# Changing an antibody Fv against biphenyl 2,3-dioxygenase

The target is biphenyl 2,3-dioxygenase from Planctomycetota.

Target sequence (its residues take no prefix): MSDFLAAAKVADVPEGGKLCLEVDDRFVVIVHLDGQYYCVDDVCTHDGGPLGDGELDEGCLVCPRHGAKFDVRTGEAAEMPATEPTARHEVKVEGDEILVKLADD

Starting Fv (heavy chain H: and light chain L:, each numbered sequentially): VH: QVQLVQSGAEVKKPGASVKVSCKASGYTFTSNFMHWVRQAPGQGLEWMGEIEPGSGEPNYNEKFKSRVTMTRDTSTSTVYMELSSLRSEDTAVYYCARLNDDFLTDLWGQGTTVTVSS VL: DIQMTQSPSSLSASVGDRVTITCRASQGITFGLAWYQQKPGKAPKLLIYSASRLQTGVPSRFSGSGSGTDFTFTISSLQPEDIATYYCQQRARLPDTFGQGTKLEIK

Computed backbone of the complex, before any changes:
């Protein structure tokens, strides 16, 4: 809950890449953007659709269903039709491991 | 109680239109998507489209886009699906189903049988 | 559109048998997959969402697994009331699409 959990390998998320996975029963997307790693819930707050198969556009995940955008750095909804943020999780790298600390709901 | 109640069975001729209603009760109508799914006799399920009741914005399956219109009336908590230029292949049971607050299809209408015959 | 292919299209099994149904998506949908049960004359009932999550009130003999393109639905010990047609559905991309269904009978 409040701990960092091993989630992925650095090699699995190259610069500009993303990875959809389950961490401790939560579906998330890890994004490697501008040398930094970010992690948000794999859920569009508009209709609950997954974000992870959508495109990454200028730091935003684009929901493939209705085109809502979510800033990966903050989880904030950046473009309609979504108006509520998706959760953002804390990320750190130790060696070749990406670790995620899940936010409280 | 939370429920979706659909309009009654319809018999139509080819070329006509049908408008099926789905009345919601027991929850905040404008918060949750409403989906339309049909099922021809002996066949599988086919997603026709969805409508966001708050905005009235629909999204249609391309297969039906030229013939389907989805609307809603927020004052009566009712969604409508109208299918025009009916063909015999449109004979089916038409279901409405809502997404709940967890984005799950936990509630379905009872179905509306539409029969298209000469 | 994403095509969902179920296998088998029909099957017969005995009470107590383990039943497995598969569903393949034509492109990646990660975990965006649901399973429904439909009994004759009734609306579909959601059993499993997000590939593996059991809907409230659904018996634990039902389960799902998989991600990406290949998904499996299992009934661990078939019961008489499980006679139905089962459908997978993807909700990753519009339009939402269903598999063609698997009709399950008791032999």
């Amino acid at each position: 809950m409040s701990d960092f959990l091993a989630a992925a390998k650095v090699a699995d998320v190259p610069e500009g890449g993303k990875l959809c996975l389950e961490v401790d029963d939560r579906f998330v997307v890890i994004v490697h953007l501008d040398g930094q790693y970010y992690c948000v819930d794999d859920v569009c707050t508009h209709d609950g659709g997954p974000l992870g198969d959508g495109e990454l556009d200028e730091g935003c995940l684009v929901c493939p269903r209705h085109g809502a955008k979510f800033d990966v750095r903050t989880g904030e909804a950046a473009e309609m039709p979504a108006t509520e943020p998706t959760a953002r999780h804390e990320v750190k790298v130790e060696g070749d491991e990406i670790l995620v600390k899940l936010a409280d709901d | 109680q939370v429920q979706l109640v659909q309009s009654g069975a319809e018999v139509k001729k080819p070329g006509a239109s049908v408008k099926v209603s789905c009345k919601a009760s027991g929850y905040t109508f404008t918060s949750n998507f409403m989906h339309w799914v049909r099922q021809a006799p002996g066949q599988g399920l086919e997603w026709m489209g969805e409508i966001e009741p708050g905005s009235g914005e629909p999204n249609y399956n391309e297969k039906f886009k030229s013939r389907v219109t989805m609307t809603r009336d927020t004052s009566t908590s009712t969604v409508y699906m109208e299918l025009s230029s009916l063909r015999s292949e449109d004979t089916a049971v038409y279901y409405c189903a809502r997404l709940n607050d967890d984005f799950l299809t936990d509630l379905w209408g009872q179905g509306t049988t539409v029969t298209v015959s000469s | 559109d994403i095509q969902m292919t179920q296998s088998p299209s029909s099957l017969s099994a005995s009470v107590g048998d383990r039943v497995t149904i598969t569903c393949r998506a034509s492109q990646g949908i990660t975990f965006g997959l649901a399973w429904y049960q439909q009994k004759p004359g009734k609306a579909p009932k959601l059993l499993i969402y997000s590939a593996s999550r059991l809907q409230t009130g659904v018996p634990s003999r039902f389960s799902g697994s998989g991600s990406g393109t290949d998904f499996t639905f299992t009934i661990s010990s078939l019961q008489p009331e499980d006679i139905a047609t089962y459908y997978c559905q993807q909700r990753a991309r519009l339009p939402d699409t269903f598999g063609q269904g698997t009709k399950l009978e008791i032999k």

All structures and binding effects described here are computed predictions, not measurements.

## L:R91Y

In the starting design, our first reference, L:Arg91 of CDR-L3 hydrogen-bonds to the backbone of Asp47. Its own backbone bonds to Arg65, whose positive charge lies close by. Tyrosine here is predicted to weaken binding.

The ring rests on Pro50 and the Arg65 bond survives, but the Asp47 bond is lost. In this setting, the new packing apparently does not repay that loss.

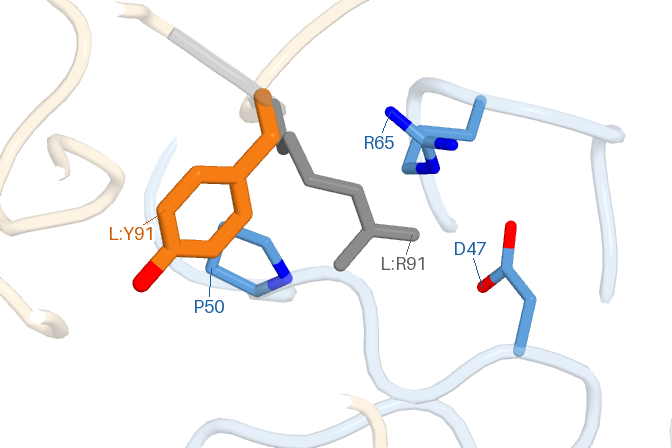
L:R91Y beside Asp47, Pro50 and Arg65, with the old side chain gray, the new one orange and target residues blue. In every panel, a dashed line is a polar contact in that particular model; the description keeps to bonds found in a majority of the models.

## H:F33H

H:Phe33 in CDR-H1 lies against His46 and Asp47. The change to histidine is predicted to be harmless but brings no gain, so the reference stays.

The new ring touches only His46, which may be enough. Elsewhere, L:Arg91 settles against Arg65, and H:Glu50 loses its salt bridge to that residue.

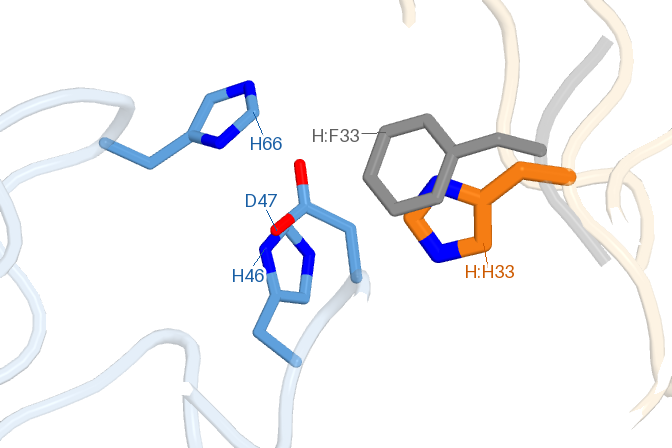
H:F33H with the target's His46, Asp47 and His66.

## L:A92G

L:Ala92 in CDR-L3 only grazes Pro50, Pro64 and Arg65. With glycine, the predicted effect is neutral, and the change is not kept.

The same light contacts remain, suggesting that the methyl group contributes little. The H:Glu50 salt bridge again disappears without evident cost.

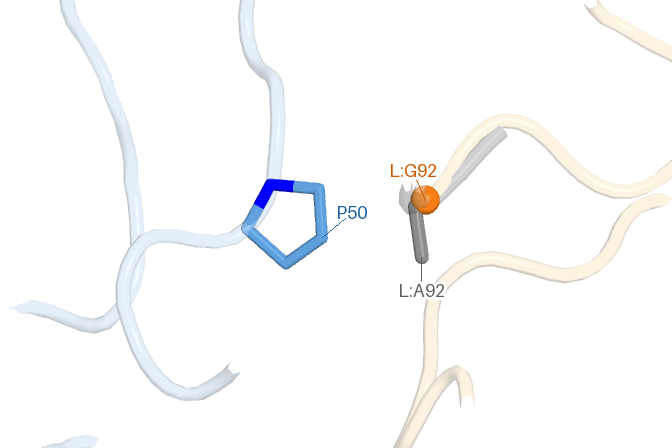
L:A92G next to the target's Pro50.

## L:L94A

L:Leu94 in CDR-L3 packs against Arg65 and His66. The alanine candidate is predicted to bind worse.

Alanine scarcely reaches Arg65. Although H:Asn59 now leans on His66, it probably cannot replace the surface that leucine covers.

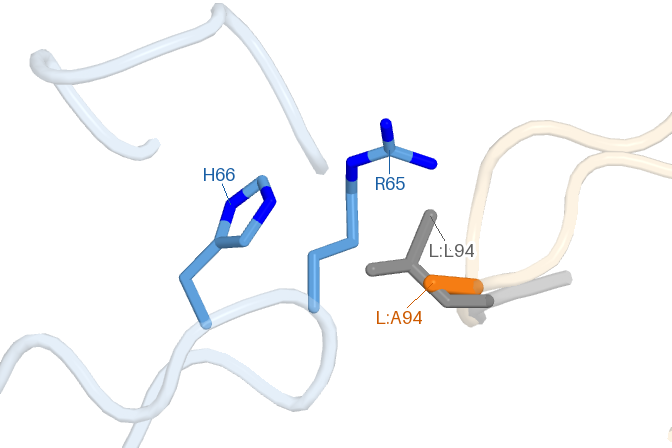
L:L94A with the target's Arg65 and His66.

## L:R93S and L:L94Q

L:Arg93 hydrogen-bonds to the Asp53 backbone and rests on Pro64, while L:Leu94 covers Arg65 and His66. Changing them to serine and glutamine is predicted to be harmful.

Glutamine preserves the packing and adds a hydrogen bond to His66, but serine only brushes Pro64 and Arg65, and the H:Glu50 salt bridge goes. Shortening L:Arg93 is a plausible cause, though the pair does not isolate it.

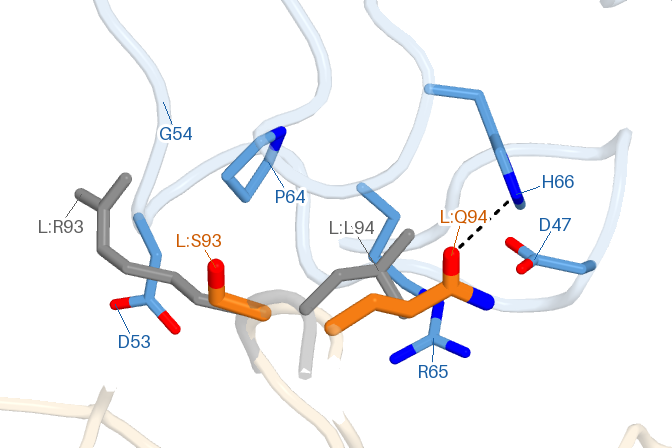
L:R93S and L:L94Q among target residues including Asp53, Pro64, Arg65 and His66.

## L:A92W and L:D96Y

This candidate puts aromatic rings in place of L:Ala92, which grazes Pro50, Pro64 and Arg65, and L:Asp96, which forms a salt bridge with Arg65. The pair is predicted to destabilize the complex severely.

No reliable pose emerges, so the new contacts are unknown. Crowding in CDR-L3 and loss of the negative charge are both possible reasons.

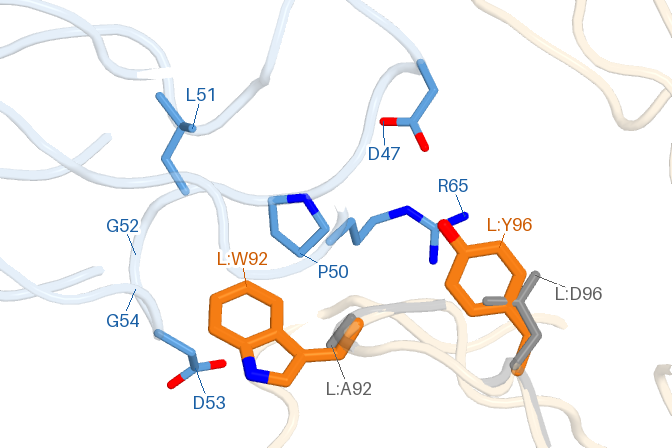
L:A92W and L:D96Y laid onto the reference pose, near target residues including Asp47, Pro50, Asp53 and Arg65.

## H:F103E and L:G28R

H:Phe103 in CDR-H3 lies on Thr45, Asp47 and Gly48, and L:Gly28 in CDR-L1 just reaches Asp53. With glutamate and arginine in their places, predicted binding is about the same, and neither is kept.

Neither new residue holds a steady contact, and L:Arg91 loses both its Asp47 bond and its closeness to the like-charged Arg65. The phenyl ring may be dispensable, or gains and losses may cancel.

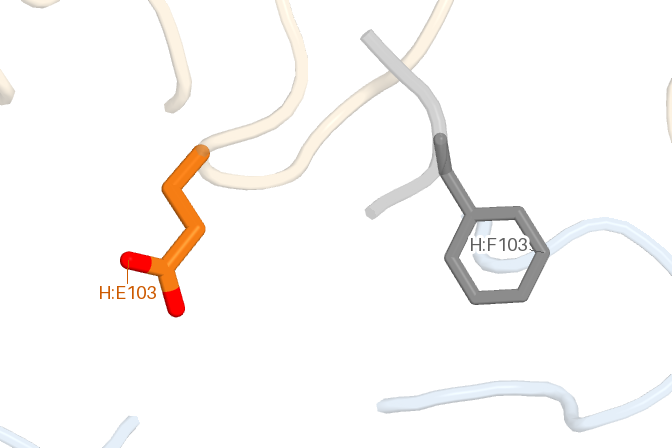
H:F103E with the reference laid onto the new pose and no target residue near enough to draw.

## L:D96Q

L:Asp96, the salt-bridge partner of Arg65, becomes a neutral glutamine. The predicted effect is strongly negative.

Glutamine makes no lasting contact, and Arg65 also loses its links to H:Glu50 and the L:Arg91 backbone. The aspartate may help position Arg65 for several partners, perhaps also offsetting the charge of L:Arg91.

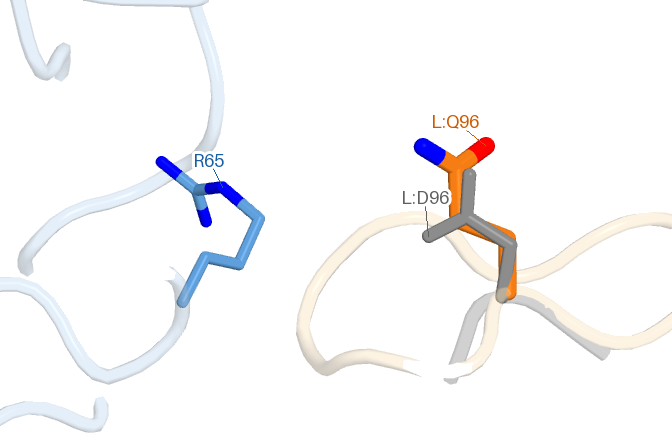
L:D96Q beside the target's Arg65.

## H:F103G and L:A92L

Here glycine removes the H:Phe103 ring from Thr45, Asp47 and Gly48, while leucine replaces the lightly touching L:Ala92. This candidate is predicted to bind better and becomes the reference.

Leucine packs against Pro50 and Pro64, and glycine merely skims Asp47, Gly48 and Gly49. H:Glu50 loses its Arg65 salt bridge but also its unfavorable closeness to Asp47, and L:Thr30 loses a backbone bond to Asp53. Covering nonpolar proline rings with leucine is an attractive explanation, but neither change is tested alone.

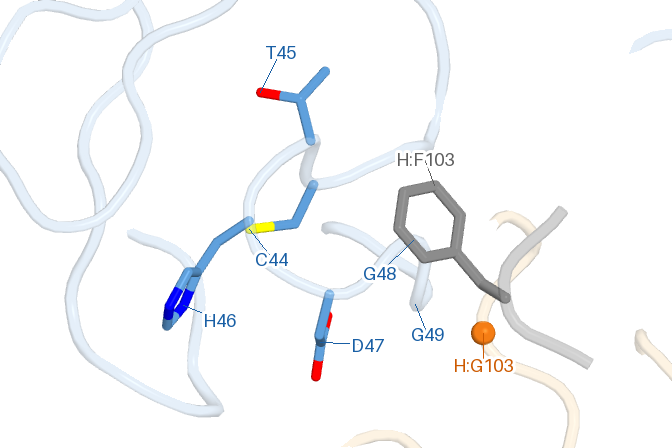
H:F103G along the target stretch from Cys44 to Gly49.

## L:T30K and L:R93K

L:Thr30 in CDR-L1 sits against Cys20 and Asp53, and L:Arg93 now contacts just Pro64. Lysine at both positions is predicted to be very harmful.

The candidate cannot be placed on the target with confidence, so contacts offer no explanation. A long lysine may fit poorly in threonine's space, but either change could be responsible.

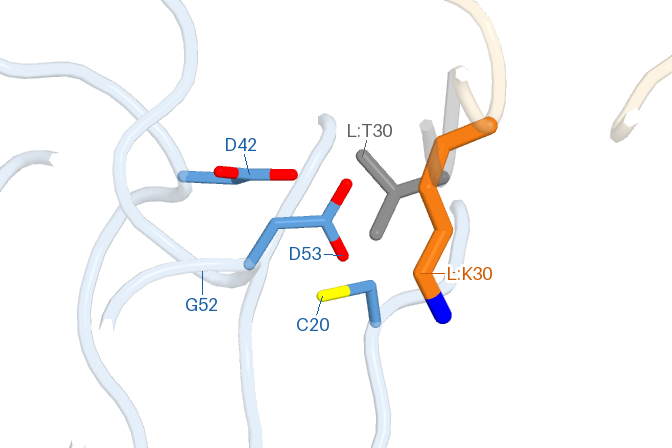
L:T30K with the target's Cys20, Asp42, Gly52 and Asp53.

## H:D102H

H:Asp102 in CDR-H3 makes only glancing contact with Gly48. Histidine is predicted to weaken binding.

It touches Gly48 just as lightly, so the cost may be indirect. H:Glu50 again approaches the like-charged Asp47, and L:Thr30 and L:Phe31 lose contact with Cys20, although L:Leu92 gains contact with Asp53.

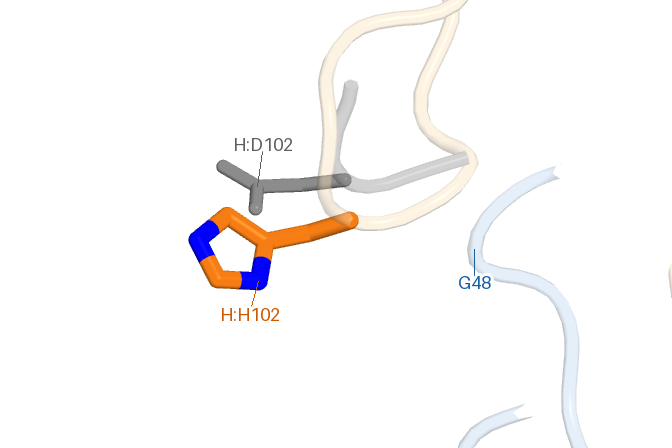
H:D102H near the target's Gly48.

## L:R91Y and L:D96Y

In the current reference, L:Arg91 bonds to Arg65 through its backbone, and L:Asp96 has no steady target contact. Changing both to tyrosine is predicted to destabilize the complex greatly.

The pose is too uncertain to read. Every candidate that replaces L:Asp96 fares far worse, which suggests that this residue matters even without a persistent salt bridge.

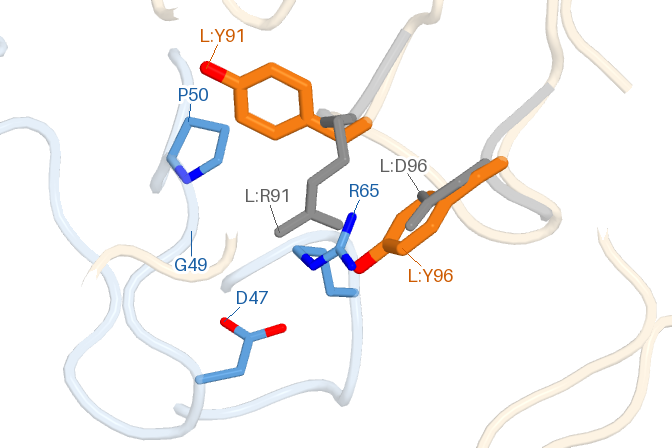
L:R91Y and L:D96Y laid onto the reference pose, with the target's Asp47, Gly49, Pro50 and Arg65.

## H:E52D

H:Glu52 in CDR-H2 lightly touches His46. Aspartate keeps the charge on a shorter side chain, and the predicted effect is negative.

The faint His46 contact persists, so the contacts do not explain the result. Glutamate's extra reach may matter.

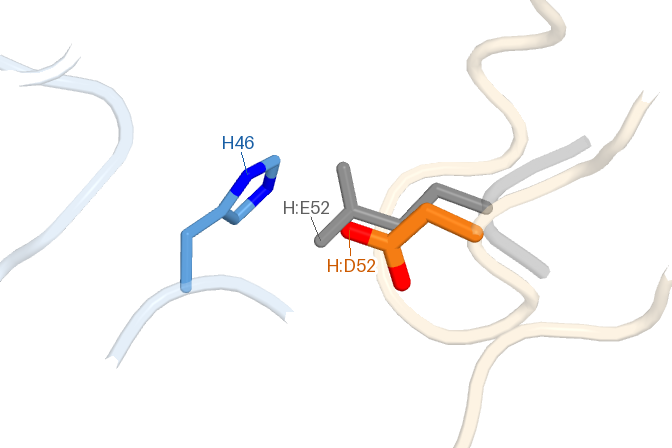
H:E52D beside the target's His46.

## L:R93Y

L:Arg93, which rests on Pro64, becomes tyrosine. The change is predicted to be helpful and joins the reference.

Tyrosine lies against the same proline. Aromatic rings often stack well on proline, so the gain may come from a better version of an existing contact.

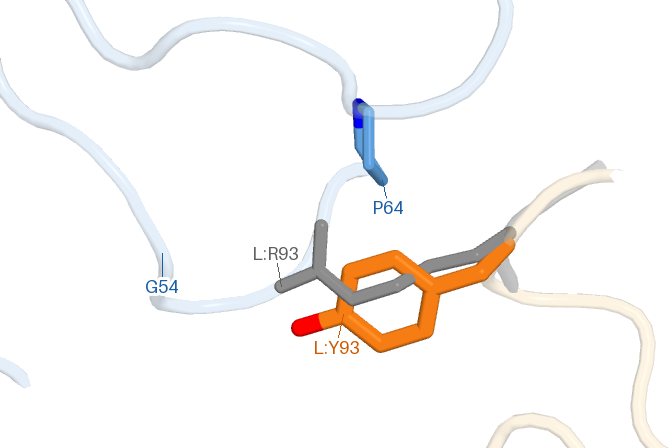
L:R93Y with the target's Gly54 and Pro64.

## H:G103D

H:Gly103 skims Asp47, Gly48 and Gly49. With aspartate there, the candidate is predicted to bind worse.

Aspartate finds no stable partner, and the backbone bond from L:Arg91 to Arg65 is lost. An acid may be unwelcome near Asp47. Glutamate likewise makes no contact here, but its neutral outcome comes against phenylalanine and alongside a second change.

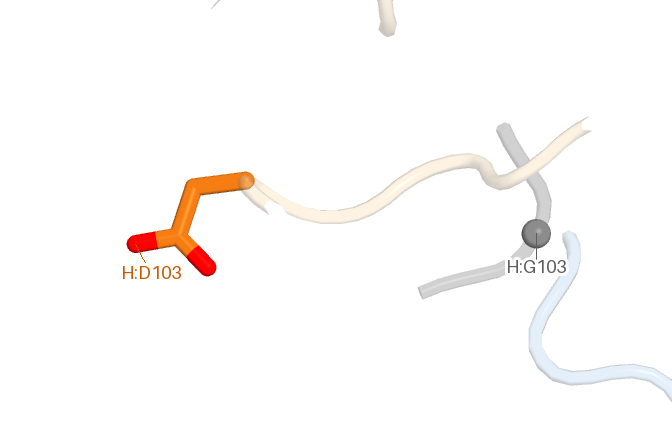
H:G103D with the reference laid onto the new pose and no target residue within drawing range.

## H:L99G and L:R53A

H:Leu99 in CDR-H3 hardly reaches Asp47. L:Arg53 in CDR-L2 forms a salt bridge with Glu22, hydrogen-bonds to the Asp25 backbone and lies against Asp25 and Phe27. Trimming them to glycine and alanine is predicted to weaken binding sharply.

Neither small residue engages the target, and L:Leu92 loses its backbone bond to Arg65. Losing arginine's grip on this acidic patch is the likeliest cause, though glycine could also loosen CDR-H3.

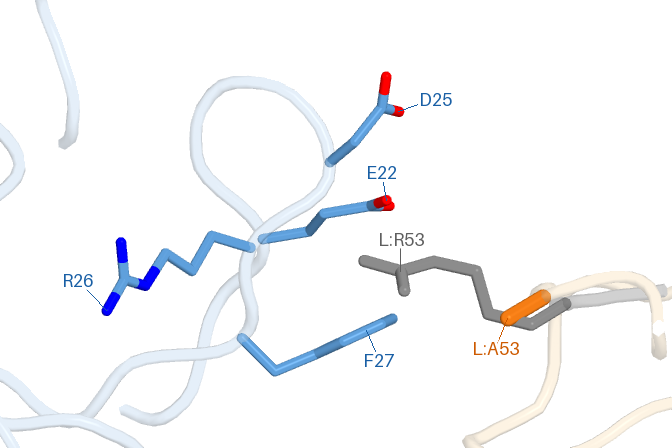
L:R53A with the target's Glu22, Asp25, Arg26 and Phe27.

## L:R91Y beside L:Leu92 and L:Tyr93

L:Arg91 now offers only its backbone bond to Arg65. Tyrosine is predicted to stabilize the complex, and this candidate becomes the reference.

The ring packs against Pro50, and the backbone bond is gone. In the first candidate the same change sacrifices a bond to Asp47, but here arginine has no such bond to lose. That difference, perhaps with the new neighbors, may explain the reversal: a change's value depends on its background.

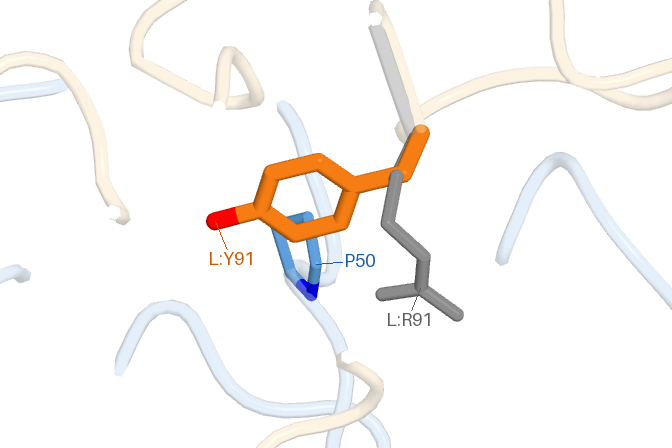
L:R91Y next to the target's Pro50.

## The final design and what the target wants

The best design carries H:F103G, L:R91Y, L:A92L and L:R93Y. It is predicted to bind far better than the start, and its interface is modelled with confidence.

Final sequence: VH: QVQLVQSGAEVKKPGASVKVSCKASGYTFTSNFMHWVRQAPGQGLEWMGEIEPGSGEPNYNEKFKSRVTMTRDTSTSTVYMELSSLRSEDTAVYYCARLNDDGLTDLWGQGTTVTVSS VL: DIQMTQSPSSLSASVGDRVTITCRASQGITFGLAWYQQKPGKAPKLLIYSASRLQTGVPSRFSGSGSGTDFTFTISSLQPEDIATYYCQQYLYLPDTFGQGTKLEIK

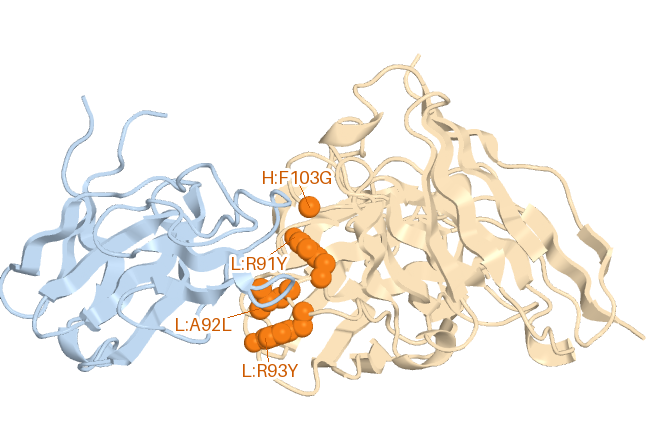
The whole final complex, with the target pale blue, the binder pale orange and side chains that differ from the start as orange spheres.

The predictions favor aromatic and nonpolar side chains along CDR-L3: L:Tyr91, L:Leu92 and L:Tyr93 over Pro50 and Pro64, and L:Leu94 against Arg65 and His66. At a second patch, they favor a long, positive L:Arg53 reaching Glu22 and Asp25, with the compact L:Thr30 on Cys20 and Asp53 and the ring of L:Phe31 on Cys20, Leu21 and Phe27. The heavy chain meets His46 and His66 with a ring at H:33 and hydrogen bonds from H:Glu52 and H:Glu50, while glycine suits H:103 in the company of L:Leu92.

They also favor keeping L:Asp96 and H:Asp102, although neither makes a firm contact in the final model. They argue against shortening L:Leu94 or H:Glu52 and against aspartate in place of H:Gly103. Less certainly, since the evidence comes from paired changes, they disfavor removing L:Arg53, tryptophan at L:92 and lysines at L:30 and L:93.